# Designing a minibinder against a bacterial globin domain

The target is a globin domain-containing protein from Gammaproteobacteria.

Target sequence: MSTITKTNLKRFQQSLRRISLKQGFYDTFYDHFIAQSDEIAAIFHARDMDQLKGKLKETLQMVEDALMGKPGVVLYLEMLGRIHTRLKVDQRHFEMWKYALLSTIERYDDEYDAEVKMAWEAAIETVVSLMYPESSMVGMAASQ

Starting binder, a 64-residue design with two helices: QEESEERERRRKRLARLLEAVYEEAEGAYEKLKERSPDPEVARRFKRAMDSYYDFLRMLLRAAR

A model of the two together, with the target as the first chain:
């Protein structure tokens, strides 16, 4: 099940390719993410930043695979969503992560515009809907 | 003292999440290795599993 249009998928993929070539993208993302709260800053205080940058890169590749419907990633996200629902995991850190990501893309993508922003938002929403199909049907209207 | 108790409750919730992710993902991963004709299915699952596991471990350490 995918809610992303082919046009938005293509724009997402092109933007991902552009930012992956930008030196400093991953460093700036973590700076933005850390700046949002003392709790997040404490999480990353003495951590290996090279390992963390690798994790973001892997996460973005996983988002692309999910948008393309690749079974291994889709199955994992569906399982992960059920676990998060059962354990009632708080989504506040995800919203902070999302904000940091979108802010960093705006800074680093030389072709950034409203269409690129919408493509990234659609990509993220598609992943969220794979994890939480009941919530997406309520129009979990980002007001959550 | 109340902040210490809240931190410990948060830490316990993270530990349960980490255990649940690991246990359910490990079982699913083994099944994918056996049953999928495409080895990339299991490899993608494994990468996602390892990445989130490492993230939860970082959160768990920070919750101390």
């Amino acid at each position: 099940m995918s809610t992303i249009t082919k046009t938005n998928l293509k724009r997402f993929q092109q933007s991902l390719r552009r930012i992956s070539l930008k030196q400093g993208f991953y460093d700036t993302f973590y700076d933005h993410f850390i700046a949002q709260s003392d709790e997040i800053a404490a999480i990353f205080h003495a951590r290996d930043m090279d390992q963390l940058k690798g994790k973001l890169k892997e996460t973005l590749q996983m988002v692309e695979d999910a948008l393309m419907g690749k079974p291994g990633v889709v199955l994992y996200l569906e399982m992960l969503g059920r676990i998060h629902t059962r354990l009632k995991v708080d989504q506040r850190h995800f919203e902070m992560w999302k904000y940091a990501l979108l802010s960093t893309i705006e800074r680093y993508d030389d072709e950034y515009d409203a269409e690129v922003k919408m493509a990234w938002e659609a990509a993220i929403e598609t992943v969220v809907s794979l994890m939480y199909p009941e919530s997406s049907m309520v129009g979990m209207a980002a007001s959550q | 003292q109340e902040e210490s108790e809240e931190r410990e409750r948060r830490r316990k919730r993270l530990a349960r999440l980490l255990e649940a992710v690991y246990e359910e993902a490990e079982g699913a991963y083994e099944k994918l290795k056996e049953r999928s004709p495409d080895p990339e299915v299991a490899r993608r699952f494994k990468r996602a599993m390892d990445s989130y596991y490492d993230f939860l471990r970082m959160l768990l350490r920070a919750a101390r």

The site is almost entirely helical. It combines nonpolar and aromatic target residues, such as Leu75, Tyr76, Met79, Ile83 and Leu87, with charged ones, including Lys55, Glu58, Asp65, Lys70 and Arg86.

All structures and outcomes here are model predictions, untested by experiment. Each trial alters the parent sequence, meaning the best design so far.

## Trial 1

In the binder's first helix, Glu24 rests on target Ile83 and forms a salt bridge with target Arg86. Is the E24Y variant predicted to be the better binder?

No, it is predicted to be worse, and its position on the target is uncertain. Tyrosine cannot supply the negative charge that pairs with the arginine, which may explain the loss.

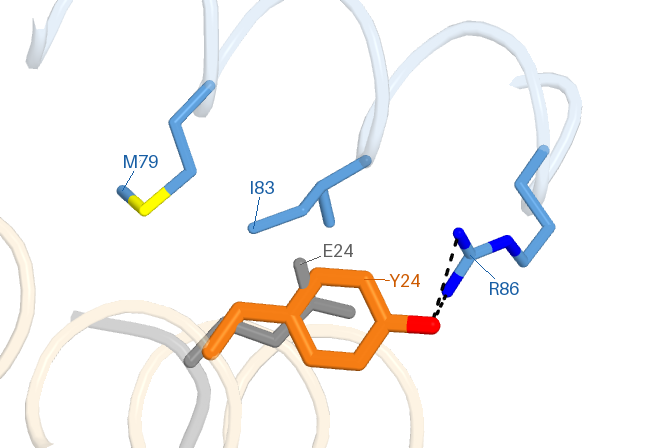
E24Y beside target Met79, Ile83 and Arg86, with the old side chain gray, the new one orange and target residues blue. Here and below, any dashes link polar atoms that lie close in one sampled model; the discussion ignores those that don't recur across predictions.

## Trial 2

Binder Leu32 touches target Leu75, binder Arg44 lies against target Lys70, Gly72 and Val73, and binder Arg61 sits near target Arg47. What would you expect L32Y/R44M/R61W to do to binding?

Probably weaken it, according to the prediction. No reliable complex emerges, so no single substitution can be blamed.

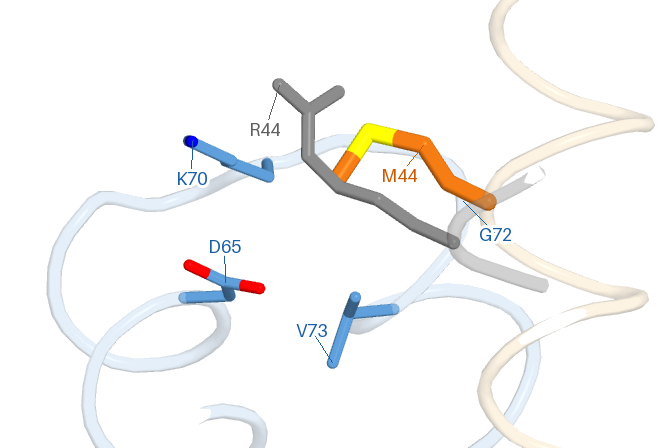
R44M with target Asp65, Lys70, Gly72 and Val73.

## Trial 3

Met49, in the binder's second helix, leans on target Tyr76. Does M49E gain or lose affinity?

It loses a great deal of predicted affinity and has no dependable placement. Pressing a carboxylate against an aromatic ring likely costs hydration without providing a charge partner.

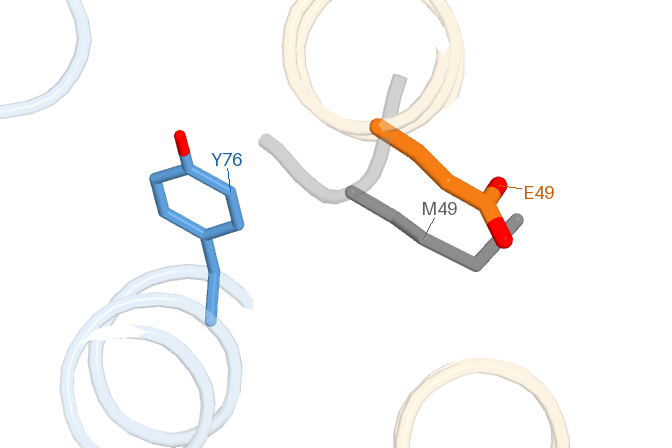
M49E with target Tyr76.

## Trial 4

Binder Phe45 nestles among target Gly72, Leu75, Tyr76 and Met79. How does F45L look for binding?

Very poor: predicted binding deteriorates sharply, and the arrangement is unresolved. Leucine is also hydrophobic, but probably cannot cover this surface as a broad, flat ring does.

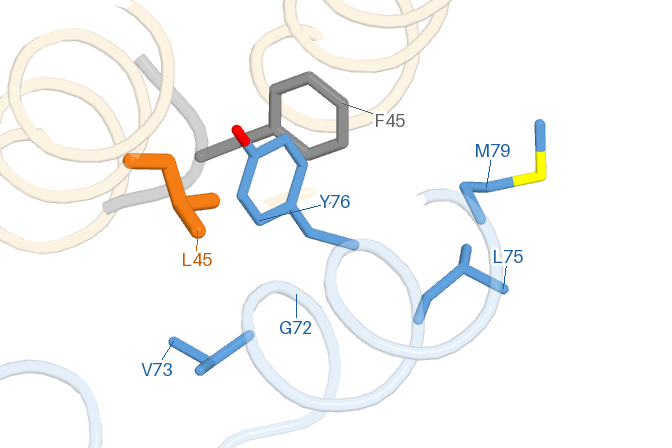
F45L with target Gly72, Leu75, Tyr76 and Met79.

## Trial 5

Leu17, in the binder's first helix, meets target Leu87 and Val89. Is binding lower or higher after L17A?

Lower, by prediction, with no trustworthy binding geometry. Alanine's methyl group is presumably too short to reach this nonpolar patch.

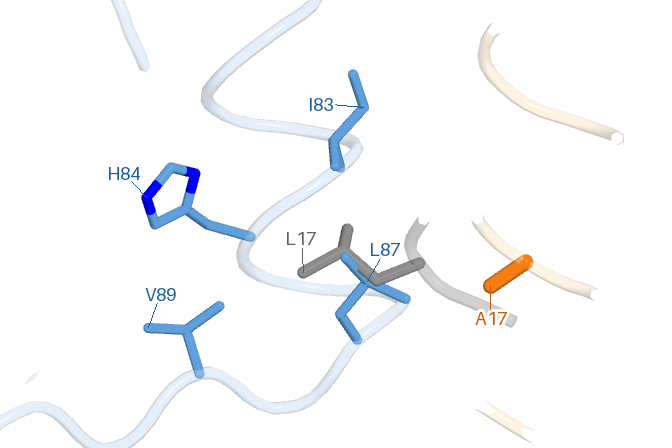
L17A with target Ile83, Leu87 and Val89.

## Trial 6

Ser51, in the binder's second helix, only grazes target Lys55 and Glu58. Is S51E a neutral change?

No, it is predicted to be detrimental. Glutamate could be attracted by the lysine or repelled by the target's glutamate, but without a credible complex the cause stays open.

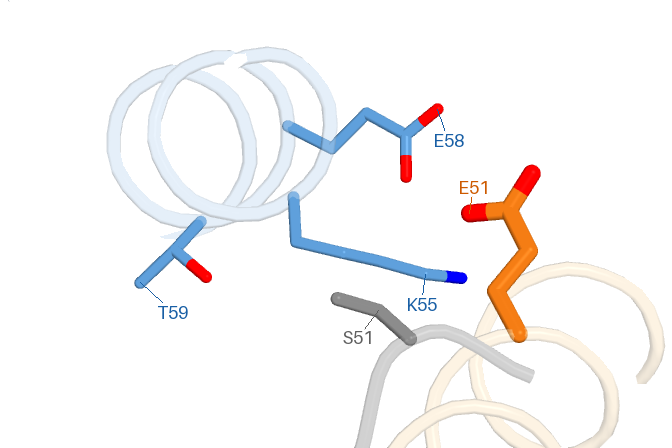
S51E with target Lys55 and Glu58.

## Trial 7

F45R replaces the binder ring that contacts target Gly72, Leu75, Tyr76 and Met79. Is this variant predicted to bind better?

No, far worse, and it cannot be placed with confidence. Arginine likely fails by bringing a flexible, charged side chain into largely nonpolar surroundings.

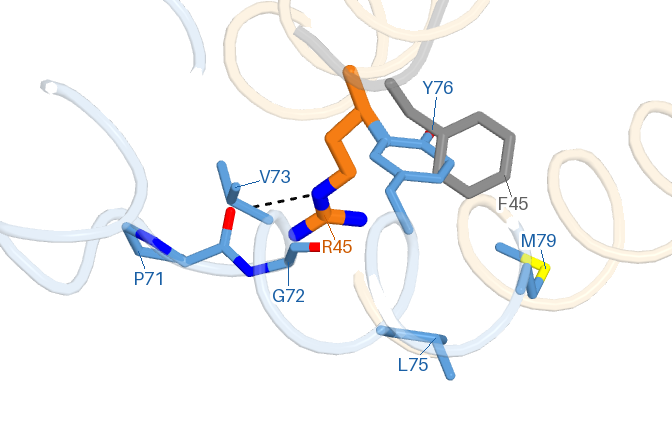
F45R with target Gly72, Leu75, Tyr76 and Met79.

## Trial 8

Binder Arg16 brushes target Leu87, binder Ala48 touches target Met62 and Tyr76, and binder Met49 shares that tyrosine. What might R16W/A48K/M49L do to binding?

The model expects it to weaken and offers no firm pose. Burying lysine beside the target's methionine and tyrosine could be costly, but this trial cannot separate the three substitutions.

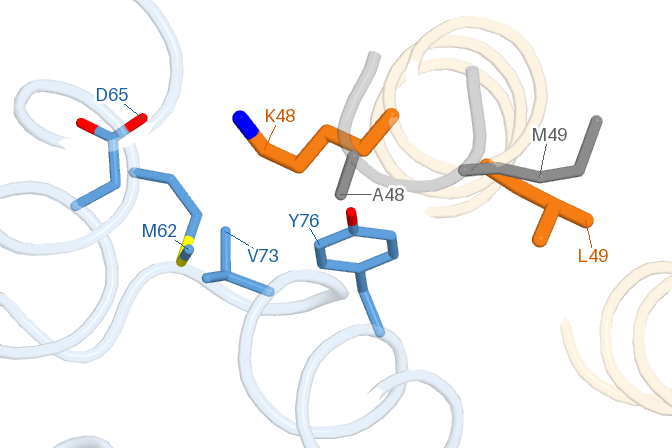
A48K/M49L with target Met62, Asp65, Val73 and Tyr76.

## Trial 9

Ala48, in the binder's second helix, presents just a methyl group to target Met62 and Tyr76. Does A48Y gain or lose affinity?

It gains predicted affinity and becomes the parent sequence. Tyr48 keeps both contacts, reaches target Val73 and Asp65, and forms a hydrogen bond to Asp65 and a backbone hydrogen bond with target Tyr76. The ring probably fills unused space while its hydroxyl finds a polar partner. Nearby, binder Arg47 gains a salt bridge with target Glu58, although binder Val21 loses its packing against target Ile83.

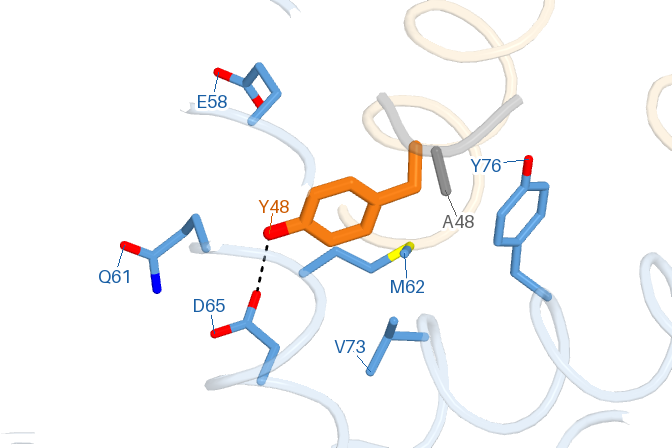
A48Y with target Met62, Asp65, Val73 and Tyr76.

## Trial 10

Binder Tyr52 lies against target Leu80 and hydrogen-bonds to target His84. How does Y52S look for binding?

Poor: modelled binding declines. Ser52 hydrogen-bonds to target Tyr76 instead, and binder Tyr48 loses its packing against target Asp65. A hydroxyl alone apparently cannot replace the tyrosine's reach and nonpolar surface.

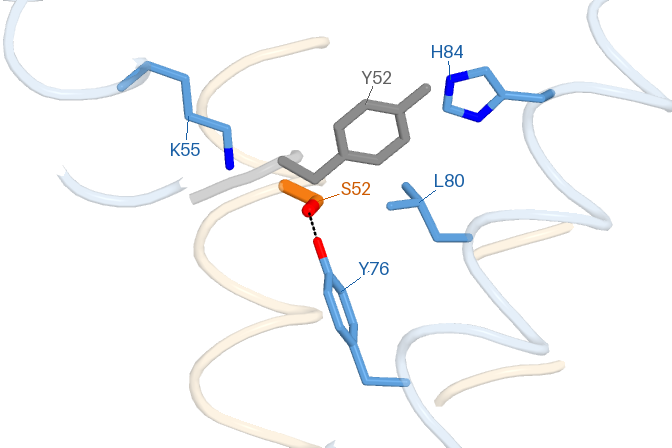
Y52S with target Tyr76, Leu80 and His84.

## Trial 11

In the current parent sequence, binder Leu17 rests on target Leu87. Is binding lower or higher after L17I?

The prediction is lower. Ile17 touches both Leu87 and Val89 of the target, so the contacts do not explain the decline. Isoleucine's branching near the backbone may suit the helix less well.

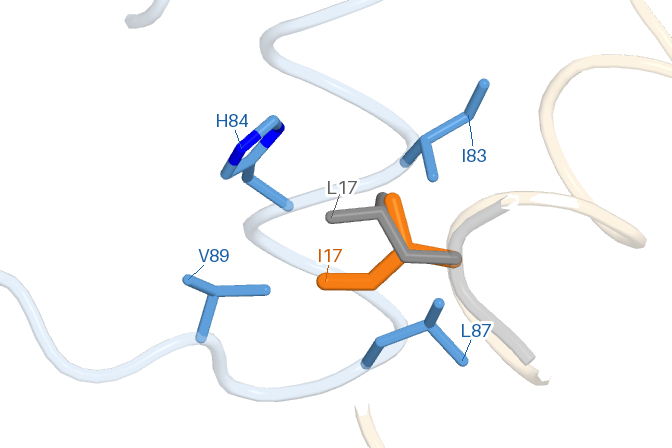
L17I with target Leu87 and Val89.

## Trial 12

Binder Val21 skims target Leu80 and Ile83, binder Ala28 has no stable contact, and binder Ser51 makes a backbone hydrogen bond with target Lys55. Is V21L/A28I/S51D neutral for binding?

No, it is predicted to be beneficial, and all three substitutions enter the parent sequence. Leu21 remains peripheral, while Ile28 reaches target Met79. Asp51 forms a salt bridge with target Lys55, despite lying near the like charge of target Glu58. Added packing and charge pairing may both help, but neither is isolated. Since S51E fared worse in an earlier parent sequence, negative charge alone is an unlikely explanation.

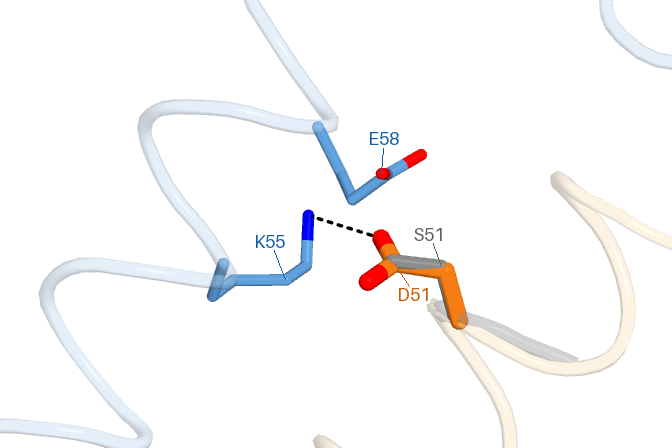
S51D with target Lys55 and Glu58.

## Trial 13

Binder Met49 still contacts target Tyr76. Is the M49T variant predicted to be the better binder?

No, it is predicted to be comparable, so the parent sequence keeps methionine. Thr49 preserves the tyrosine contact, though a few neighbouring interactions lapse. Taken with M49E, this suggests that the position accepts a smaller neutral residue much more readily than an acidic one.

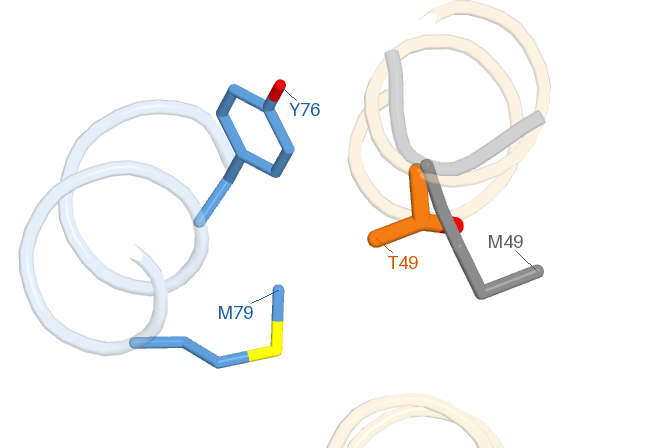
M49T with target Tyr76 and Met79.

## Trial 14

Binder Arg44 now touches target Lys70 and Val73, forms a salt bridge with target Asp65 and hydrogen-bonds to the backbone of target Pro71. What would you expect from R44L?

Stronger binding is predicted, and this becomes the parent sequence. Leu44 gives up both polar bonds but stays against target Lys70 and Val73, while binder Tyr48 gains contact with target Glu58. Removing a positive charge beside the lysine may outweigh the lost bonds. R44M also removed that charge, but its two companion substitutions prevent a direct comparison.

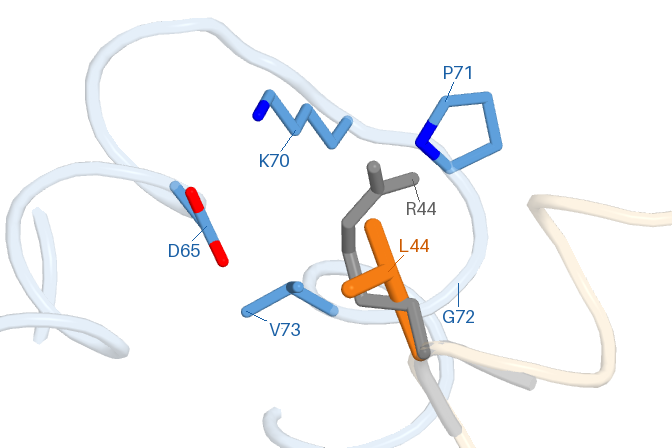
R44L with target Asp65, Lys70, Pro71 and Val73.

## Trial 15

In the binder's first helix, Arg9 and Leu14 have no lasting target contact, while Ala20 touches target Ile83. Does R9E/L14K/A20E gain or lose affinity?

It loses affinity in the model. Lys14 reaches target Leu87, but neither new glutamate makes a stable contact. Binder Glu24 also loses its hold on target Ile83 and Arg86. The helix may have shifted, though no one substitution can be held responsible.

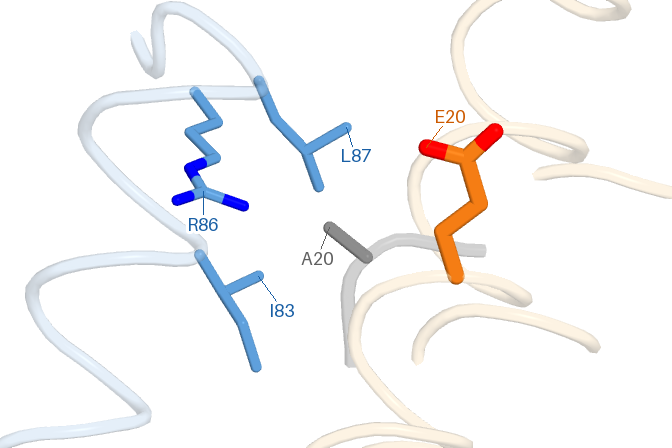
A20E with target Ile83, Arg86 and Leu87.

## Trial 16

F45Y adds a hydroxyl to the binder ring seated among target Gly72, Leu75, Tyr76 and Met79. How does it look for binding?

Very poor, with a large predicted loss. Tyr45 keeps the other contacts but leaves target Met79, as does binder Ile28. The snug, nonpolar site probably cannot accommodate the hydroxyl without displacing the binder.

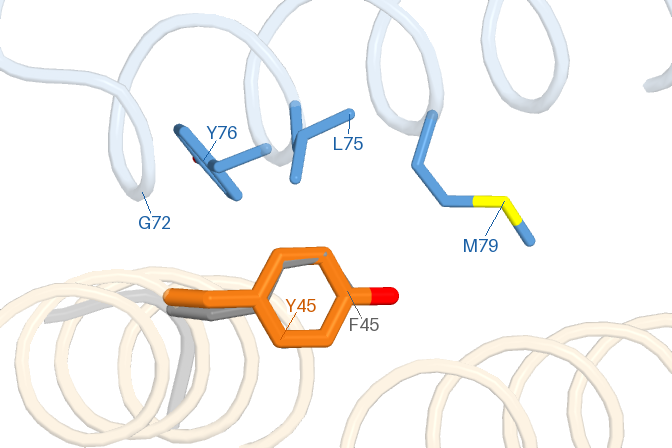
F45Y with target Gly72, Leu75, Tyr76 and Met79.

## What the predictions favor

The best design carries V21L/A28I/R44L/A48Y/S51D. It is predicted to bind far better than the starting design, with a confidently modelled interface.

Final sequence: QEESEERERRRKRLARLLEALYEEAEGIYEKLKERSPDPEVARLFKRYMDDYYDFLRMLLRAAR

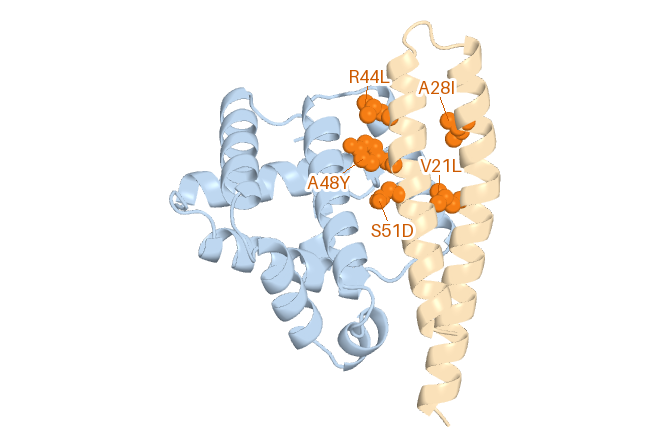
The final complex, with the target pale blue, the binder pale orange and side chains that differ from the start as orange spheres.

The predictions favor an aromatic core on the binder's second helix: Phe45 against target Gly72, Leu75, Tyr76 and Met79, Tyr48 spanning target Met62 to Asp65, and Tyr52 reaching target Leu80 and His84. Beside them, binder position 44 prefers leucine to arginine near target Lys70, and position 49 accepts methionine or threonine.

On the binder's first helix, they favor Leu17 against target Leu87 and Glu24 paired with target Arg86. Binder Ile28 and Asp51 add packing and a salt bridge, but are supported only as a group with Leu21.

Above all, the predictions argue against leucine, arginine or tyrosine at binder position 45 and glutamate at 49. They also disfavor shrinking binder residues 17 or 52, isoleucine at 17, tyrosine at 24 and glutamate at 51.